# An antibody Fv modelled against a tetratricopeptide repeat protein

Target, a tetratricopeptide repeat protein from Pseudomonadota: MPTENVIQKSAALRGKGKFDDAIELIERSIHNIDPDTKVIAWLEAFRAAKEKGDQALTRKYAELVASEEPDMPSVQDYL

Starting antibody Fv: VH: EVQLQQSGADLVKPGASVKLSCTASGFTGTYSVVHWVKQRPEQGLEWIGRIIPQLGAIKYDPKFQGKATITTDTSSNTAYLQLSSLTSEDTAVYYCASLFLGKEFNMDYWGQGTSVTVSS VL: DIQMTQSPASLSASVGETVTITCRASGNIGNFLAWYQQKQGKSPQLLVYSASSLADGVPSRFSGSGSGTQYSLKINSLQPEDFGSYYCQHYYSYPRTFGGGTKLEIK

A model of the two together, with the target as the first chain:
């Protein structure tokens, strides 16, 4: 019985090095995710983009995280 | 099994402060969201606010700003609700809840509630 | 802020009856609407999320419907364990607000 939410599934894909899959999962799910957890979802996409080494995507997701939580420390250096 | 254990009932004097706790166990995810909900006797539910403990990200209903302060201690998996300048309007049961309401997947876990009584 | 107007505030019904509880939002909430049940002396429990999706373990006699600003919870063939209070809540934006509640009592 699945007990993982979409954010946990994305983190698992990132842990396997499947960065594009991790990002795509967040992107197709974001409009259906509880708005309280939207910042967590964008933060997972940010981490996948950063670990992929994609500077443009890293900045994109850093900006999306900051739009929800402006003072989030983990993304500040990438804005 | 996820469980949210709340602190015991409090009887407090007007003008004082109280700090309620909500300790989570059994969580396996990296992040959680903890909501606080107020219910006055024979009244409905009121959303106070929420915290994402791992991020320190907090949102309040504006009517509770200045009344309620949400904090966390991630080392003990505990969220706190502090209520200041207590009045009879603060007499209520306070619930913590961890909620994720996704289309393909939902989770709702509630603490047992903490009764706060402000004596007049 | 989006306000939820829930009706009726109280309702008496017999076992076996079908009842409908409604919530109206003051603005479009995009189906980000949950229904909770609260039995006397207990914590709330999720019944419905995303307007029409049943939470795990909820009997199929419960159904949610609606869109935009108008939402309903229908309970078919009431059972003794269904009596209690019901609340809608939107989670579209901050603050998240509950409806005023409906107390469902046995006739």

## The site

Antibody residues are labelled HC (heavy chain) or LC (light chain) and numbered sequentially along each chain; unlabelled residues belong to the target. All structures and binding effects described here are predicted, and none is measured.

The site spans the target's N-terminal residues, the loop from His31 to Asp34, the helix bearing Asp36 and Ile40, and the region around Glu69. At the start, Asp36 forms salt bridges with HC Arg50 and LC Arg96 and hydrogen bonds with HC His35 and LC Tyr94. Each design adds one or two swaps to the template, the best design so far, and is compared with it.

## CDR-L1 and CDR-H3

Swapping LC glycine 30 to asparagine leaves the modelled interaction essentially unchanged. Neither residue keeps a steady contact with the target, so the new amide has no evident partner. The swap is not kept.

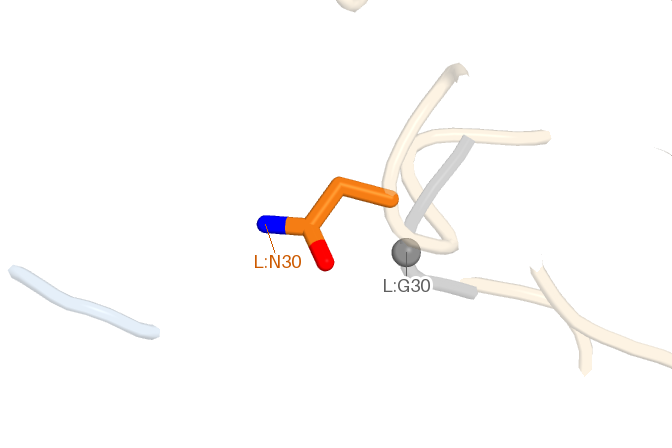
LC glycine 30 to asparagine, with no target residue near enough to draw; close-ups show the old side chain in gray, the new in orange and target residues in blue. These views use one predicted model apiece and draw its polar contacts as dashes; some don't hold up in repeat predictions, and the text doesn't count them.

With HC phenylalanine 100 to leucine, the design is about as likely to bind as the template, by the model. The ring lies against Asn5 and Thr37, whereas leucine only grazes Asp34 and Thr37. The ring's contacts therefore seem dispensable, though nothing is gained and the template stands.

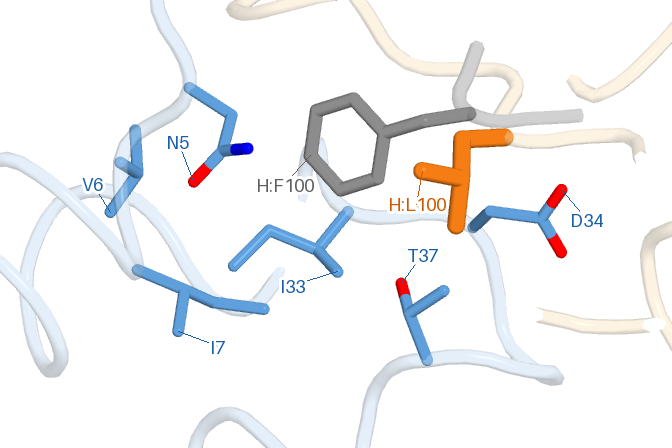
HC phenylalanine 100 to leucine, with target Asn5, Asp34 and Thr37.

## The helix bearing Asp36 and Ile40

A design combining HC arginine 50 to asparagine and LC phenylalanine 32 to arginine is expected to be a weaker binder. HC Arg50 forms salt bridges with Asp36 and Glu69, while asparagine offers only a hydrogen bond to Asp36. LC Arg32 turns slight contact with His31 and Ile33 into backbone hydrogen bonds and rests against Pro35. The pose shifts, and HC Lys59 pairs with Glu69. Losing charge beside two carboxylates is a plausible cost, but the swaps cannot be separated, and both are dropped.

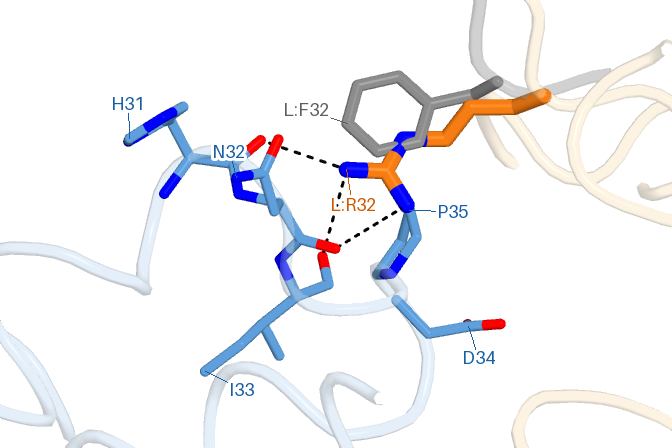
LC phenylalanine 32 to arginine, with target His31, Ile33 and Pro35.

On changing HC isoleucine 52 to serine, the modelled interaction gets much weaker. Isoleucine makes a hydrophobic contact with Ile40, which a small polar side chain probably cannot replace. The model finds no reliable placement for this design, so the template keeps isoleucine.

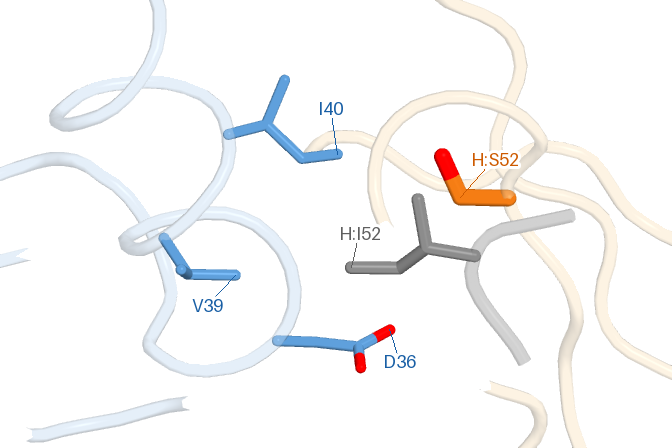
HC isoleucine 52 to serine, with target Asp36, Val39 and Ile40.

HC glycine 29 to isoleucine makes no appreciable difference to predicted binding. Glycine brushes Gln8, and isoleucine finds no lasting partner. In a shifted pose, HC Leu55 gains contact with Val39, while HC Tyr31 loses its contact with Ile40 and its hydrogen bond to Arg47. These changes may offset each other, and the swap is left out.

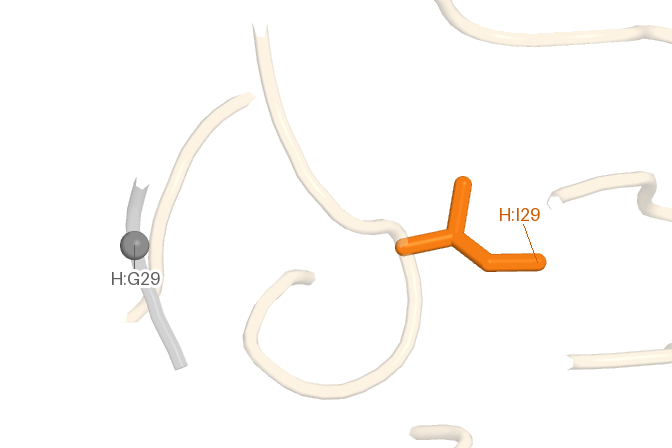
HC glycine 29 to isoleucine, with the old binder laid onto the new pose and no target residue near enough to draw.

The design with HC arginine 50 to tryptophan is less likely to bind, by the model, and is set aside. Its pose is too uncertain to assign contacts, but a neutral indole cannot reproduce the salt bridges to Asp36 and Glu69. Both designs lacking this arginine fare worse, which suggests that its charge suits this acidic patch.

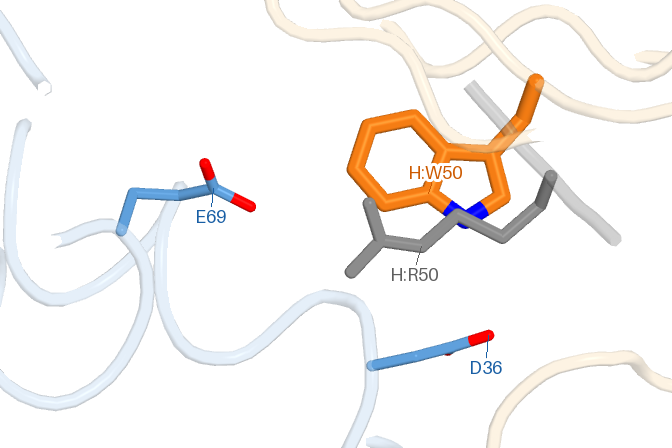
HC arginine 50 to tryptophan, with target Asp36 and Glu69.

## Loops facing Asn5 to Gln8 and Asp34 to Ile40

Together, HC phenylalanine 100 to tyrosine and LC glycine 30 to asparagine give a design expected to be a much stronger binder. Tyrosine keeps the contacts with Asn5 and Thr37 and adds Asp34, while LC Asn30 remains without a partner. HC Lys59 gains a salt bridge to Glu69, although LC Tyr91 and LC Arg96 lose their hold on Asp34.

The LC swap does nothing alone, which points toward the tyrosine, whose hydroxyl may suit these polar surroundings. Tyrosine is never tried alone, however, so a joint effect remains possible. This design becomes the template, carrying both swaps.

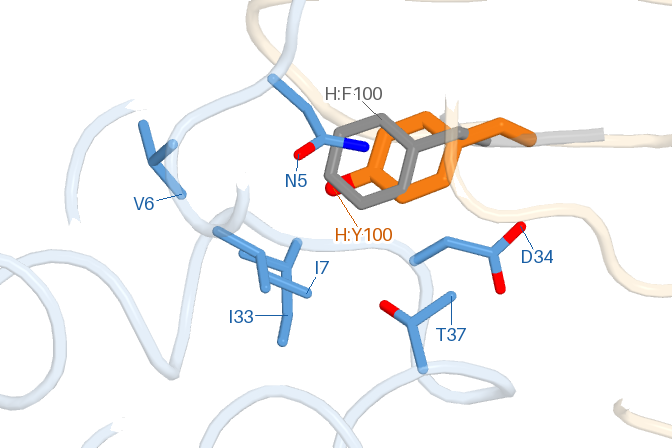
HC phenylalanine 100 to tyrosine, with target Asn5, Asp34 and Thr37.

Pairing HC glycine 102 to serine with HC phenylalanine 105 to lysine leaves the modelled interaction about level. Serine settles against Ile33, which glycine only skims, while lysine gives up the ring's contacts from Pro2 to Asn5. HC Phe27 reaches Met1, but the HC Lys59 salt bridge and the contact of HC Tyr100 with Asn5 disappear. The pair is not adopted.

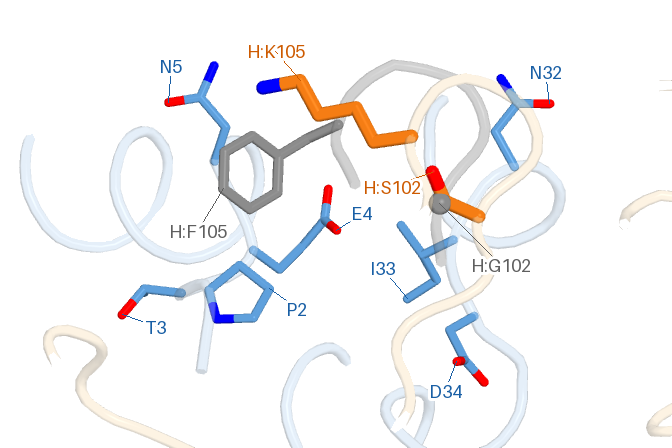
HC phenylalanine 105 to lysine and HC glycine 102 to serine, with target Pro2 to Asn5 and Asn32 to Asp34.

With HC isoleucine 52 to glutamate, the design is far less likely to bind, by the model. No dependable pose emerges. A carboxylate would be a poor neighbour for Ile40 and could also repel Asp36, so isoleucine stays.

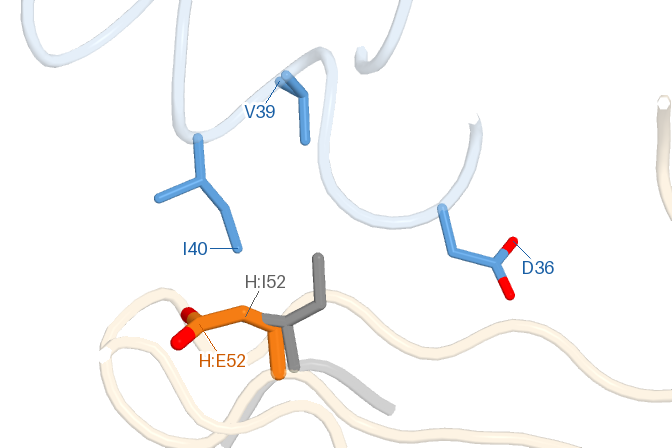
HC isoleucine 52 to glutamate, with target Asp36, Val39 and Ile40.

HC threonine 30 to asparagine is expected to bind about as well as the template. Both small polar residues make only glancing contact with Gln8, as fits a position at the rim. Threonine is retained.

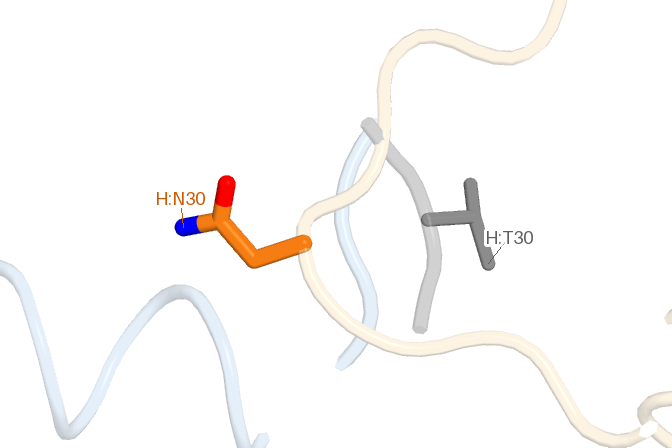
HC threonine 30 to asparagine, with the old binder laid onto the new pose and no target residue near enough to draw.

After LC tyrosine 91 to phenylalanine, the modelled interaction gets weaker. The ring trades contact with Pro35 for Asp34. HC Tyr100 and HC Phe105 both lose Asn5, and HC Lys59 loses Glu69. The hydroxyl may help position the ring, but it makes no identified hydrogen bond to the target, so the cause is uncertain. The swap is rejected.

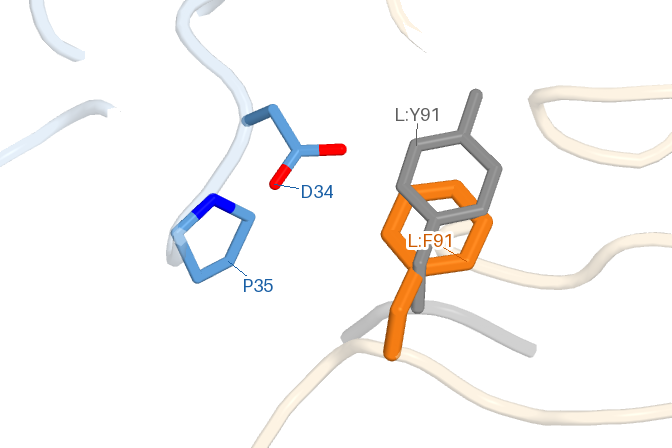
LC tyrosine 91 to phenylalanine, with target Asp34 and Pro35.

## CDR-H3 and the target's N-terminus

On its own, HC phenylalanine 105 to lysine is expected to give a stronger binder. The ring's contacts from Pro2 to Asn5 vanish, and lysine makes no steady replacement. HC Tyr100 moves from Asn5 to Thr3, HC Leu55 loses Leu43, and the HC Lys59 salt bridge breaks. These contacts do not explain the gain, although a flexible cation may suit a segment containing Glu4. This design becomes the template, and its result suggests that HC Ser102 cancels the benefit in the earlier pair.

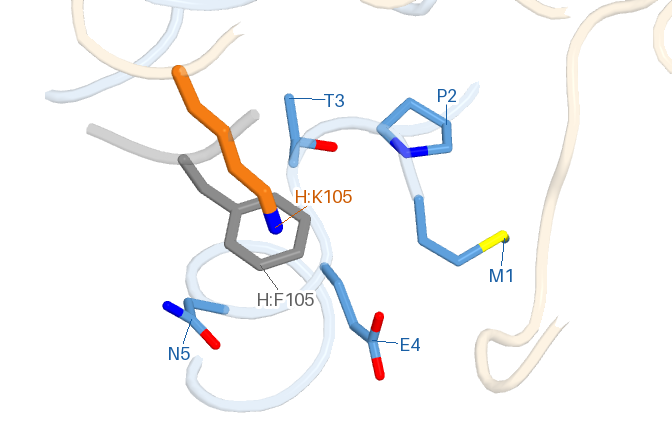
HC phenylalanine 105 to lysine, with target Met1 to Asn5.

Adding HC aspartate 108 to leucine makes the design more likely to bind, by the model. Aspartate has no steady target contact, and leucine just reaches Met1. The pose shifts: HC Leu99 meets Met1, HC Leu101 meets Asn5, and HC His35 regains its hydrogen bond to Asp36. HC Tyr100 loses Thr3 and Asp34, and HC Leu101 loses a backbone hydrogen bond to Asp34. The benefit may come from a more hydrophobic setting for Met1 and the accompanying rearrangement. The swap joins the template.

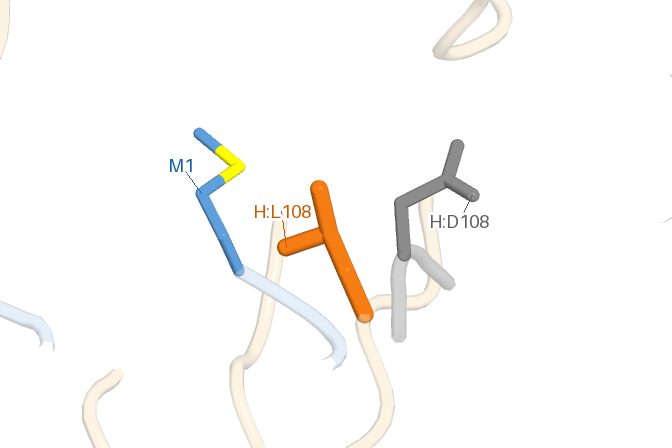
HC aspartate 108 to leucine beside target Met1, with the old binder laid onto the new pose.

## CDR-H2 and neighbouring loops

HC isoleucine 52 to lysine is expected to yield a much weaker binder. Lysine leaves Ile40 to lie against Asp36 and hydrogen bond to its backbone. HC Asn106 gains a hydrogen bond to Thr3, while HC Leu101 loses Asn5. Serine, glutamate and lysine all fare badly here, implying a need for hydrophobic contact with Ile40. The template is unchanged.

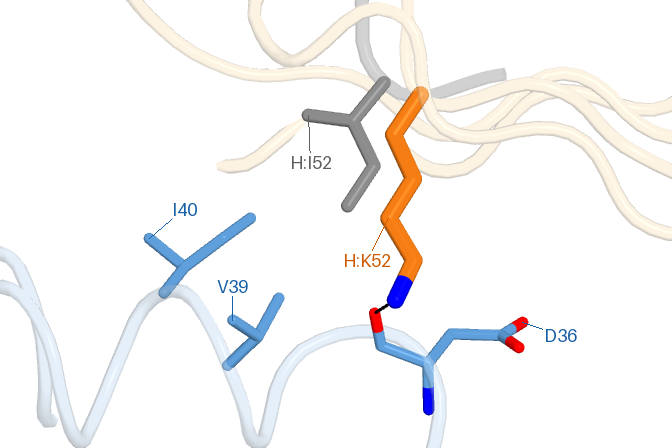
HC isoleucine 52 to lysine, with target Asp36, Val39 and Ile40.

With HC leucine 55 to proline and HC glycine 102 to leucine, the modelled interaction gets much weaker. Proline still touches Met72, and HC Leu102 keeps the backbone hydrogen bond to Asn5, so the contacts offer no explanation. Introducing proline or removing glycine could each strain a loop, but neither swap is tested alone. Both are discarded.

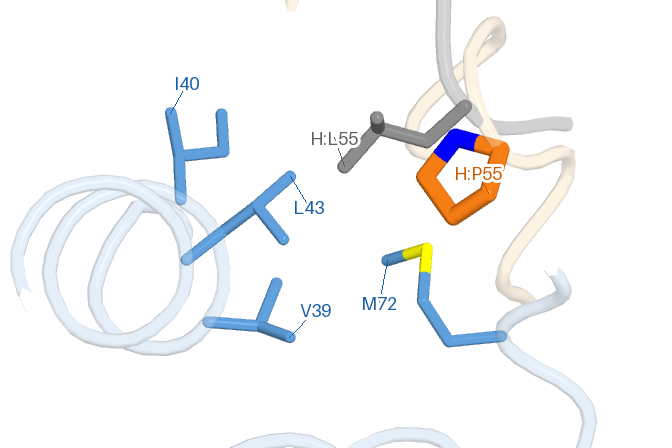
HC leucine 55 to proline, with target Val39, Ile40, Leu43 and Met72.

## The assembled interface

The best design carries HC Tyr100, HC Lys105, HC Leu108 and LC Asn30. It has a confidently modelled interface and is expected to be a much stronger binder than the starting antibody.

Its sequence: VH: EVQLQQSGADLVKPGASVKLSCTASGFTGTYSVVHWVKQRPEQGLEWIGRIIPQLGAIKYDPKFQGKATITTDTSSNTAYLQLSSLTSEDTAVYYCASLYLGKEKNMLYWGQGTSVTVSS VL: DIQMTQSPASLSASVGETVTITCRASGNINNFLAWYQQKQGKSPQLLVYSASSLADGVPSRFSGSGSGTQYSLKINSLQPEDFGSYYCQHYYSYPRTFGGGTKLEIK

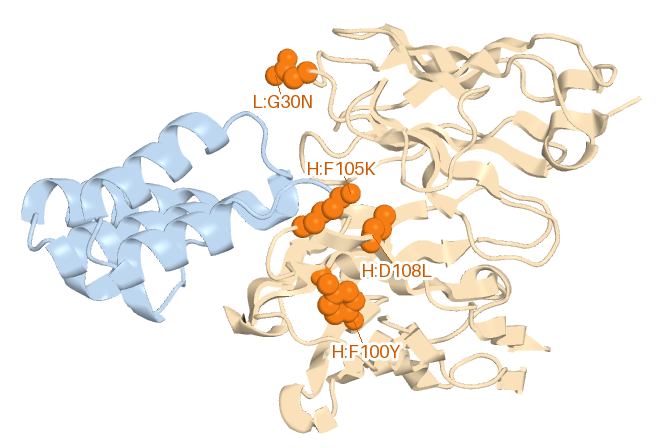
The whole final complex, with the target pale blue, the binder pale orange and side chains that differ from the start as orange spheres.

The predictions favor positive charge and hydrogen bond donors around Asp36, supplied by HC Arg50, HC His35, LC Tyr94 and LC Arg96, with HC Arg50 and HC Lys59 also pairing with Glu69. They favor hydrophobic HC Ile52 against Ile40 and tyrosine at LC 91 beside Pro35.

At the target's N-terminus, the model surrounds Met1 with HC Leu99, LC Leu46, LC Tyr49 and LC Tyr91, while the CDR-H3 backbone hydrogen bonds to Thr3 and Asn5. It prefers lysine at HC 105 and leucine at HC 108. Tyrosine probably suits HC 100, although it keeps no steady target contact in the final pose.

The predictions argue against polar or charged residues at HC 52, removing the charge at HC 50, and combining HC Pro55 with HC Leu102. Glycine is the cautious choice at HC 102, and the single swaps tried at HC 29, HC 30 and LC 30 offer little.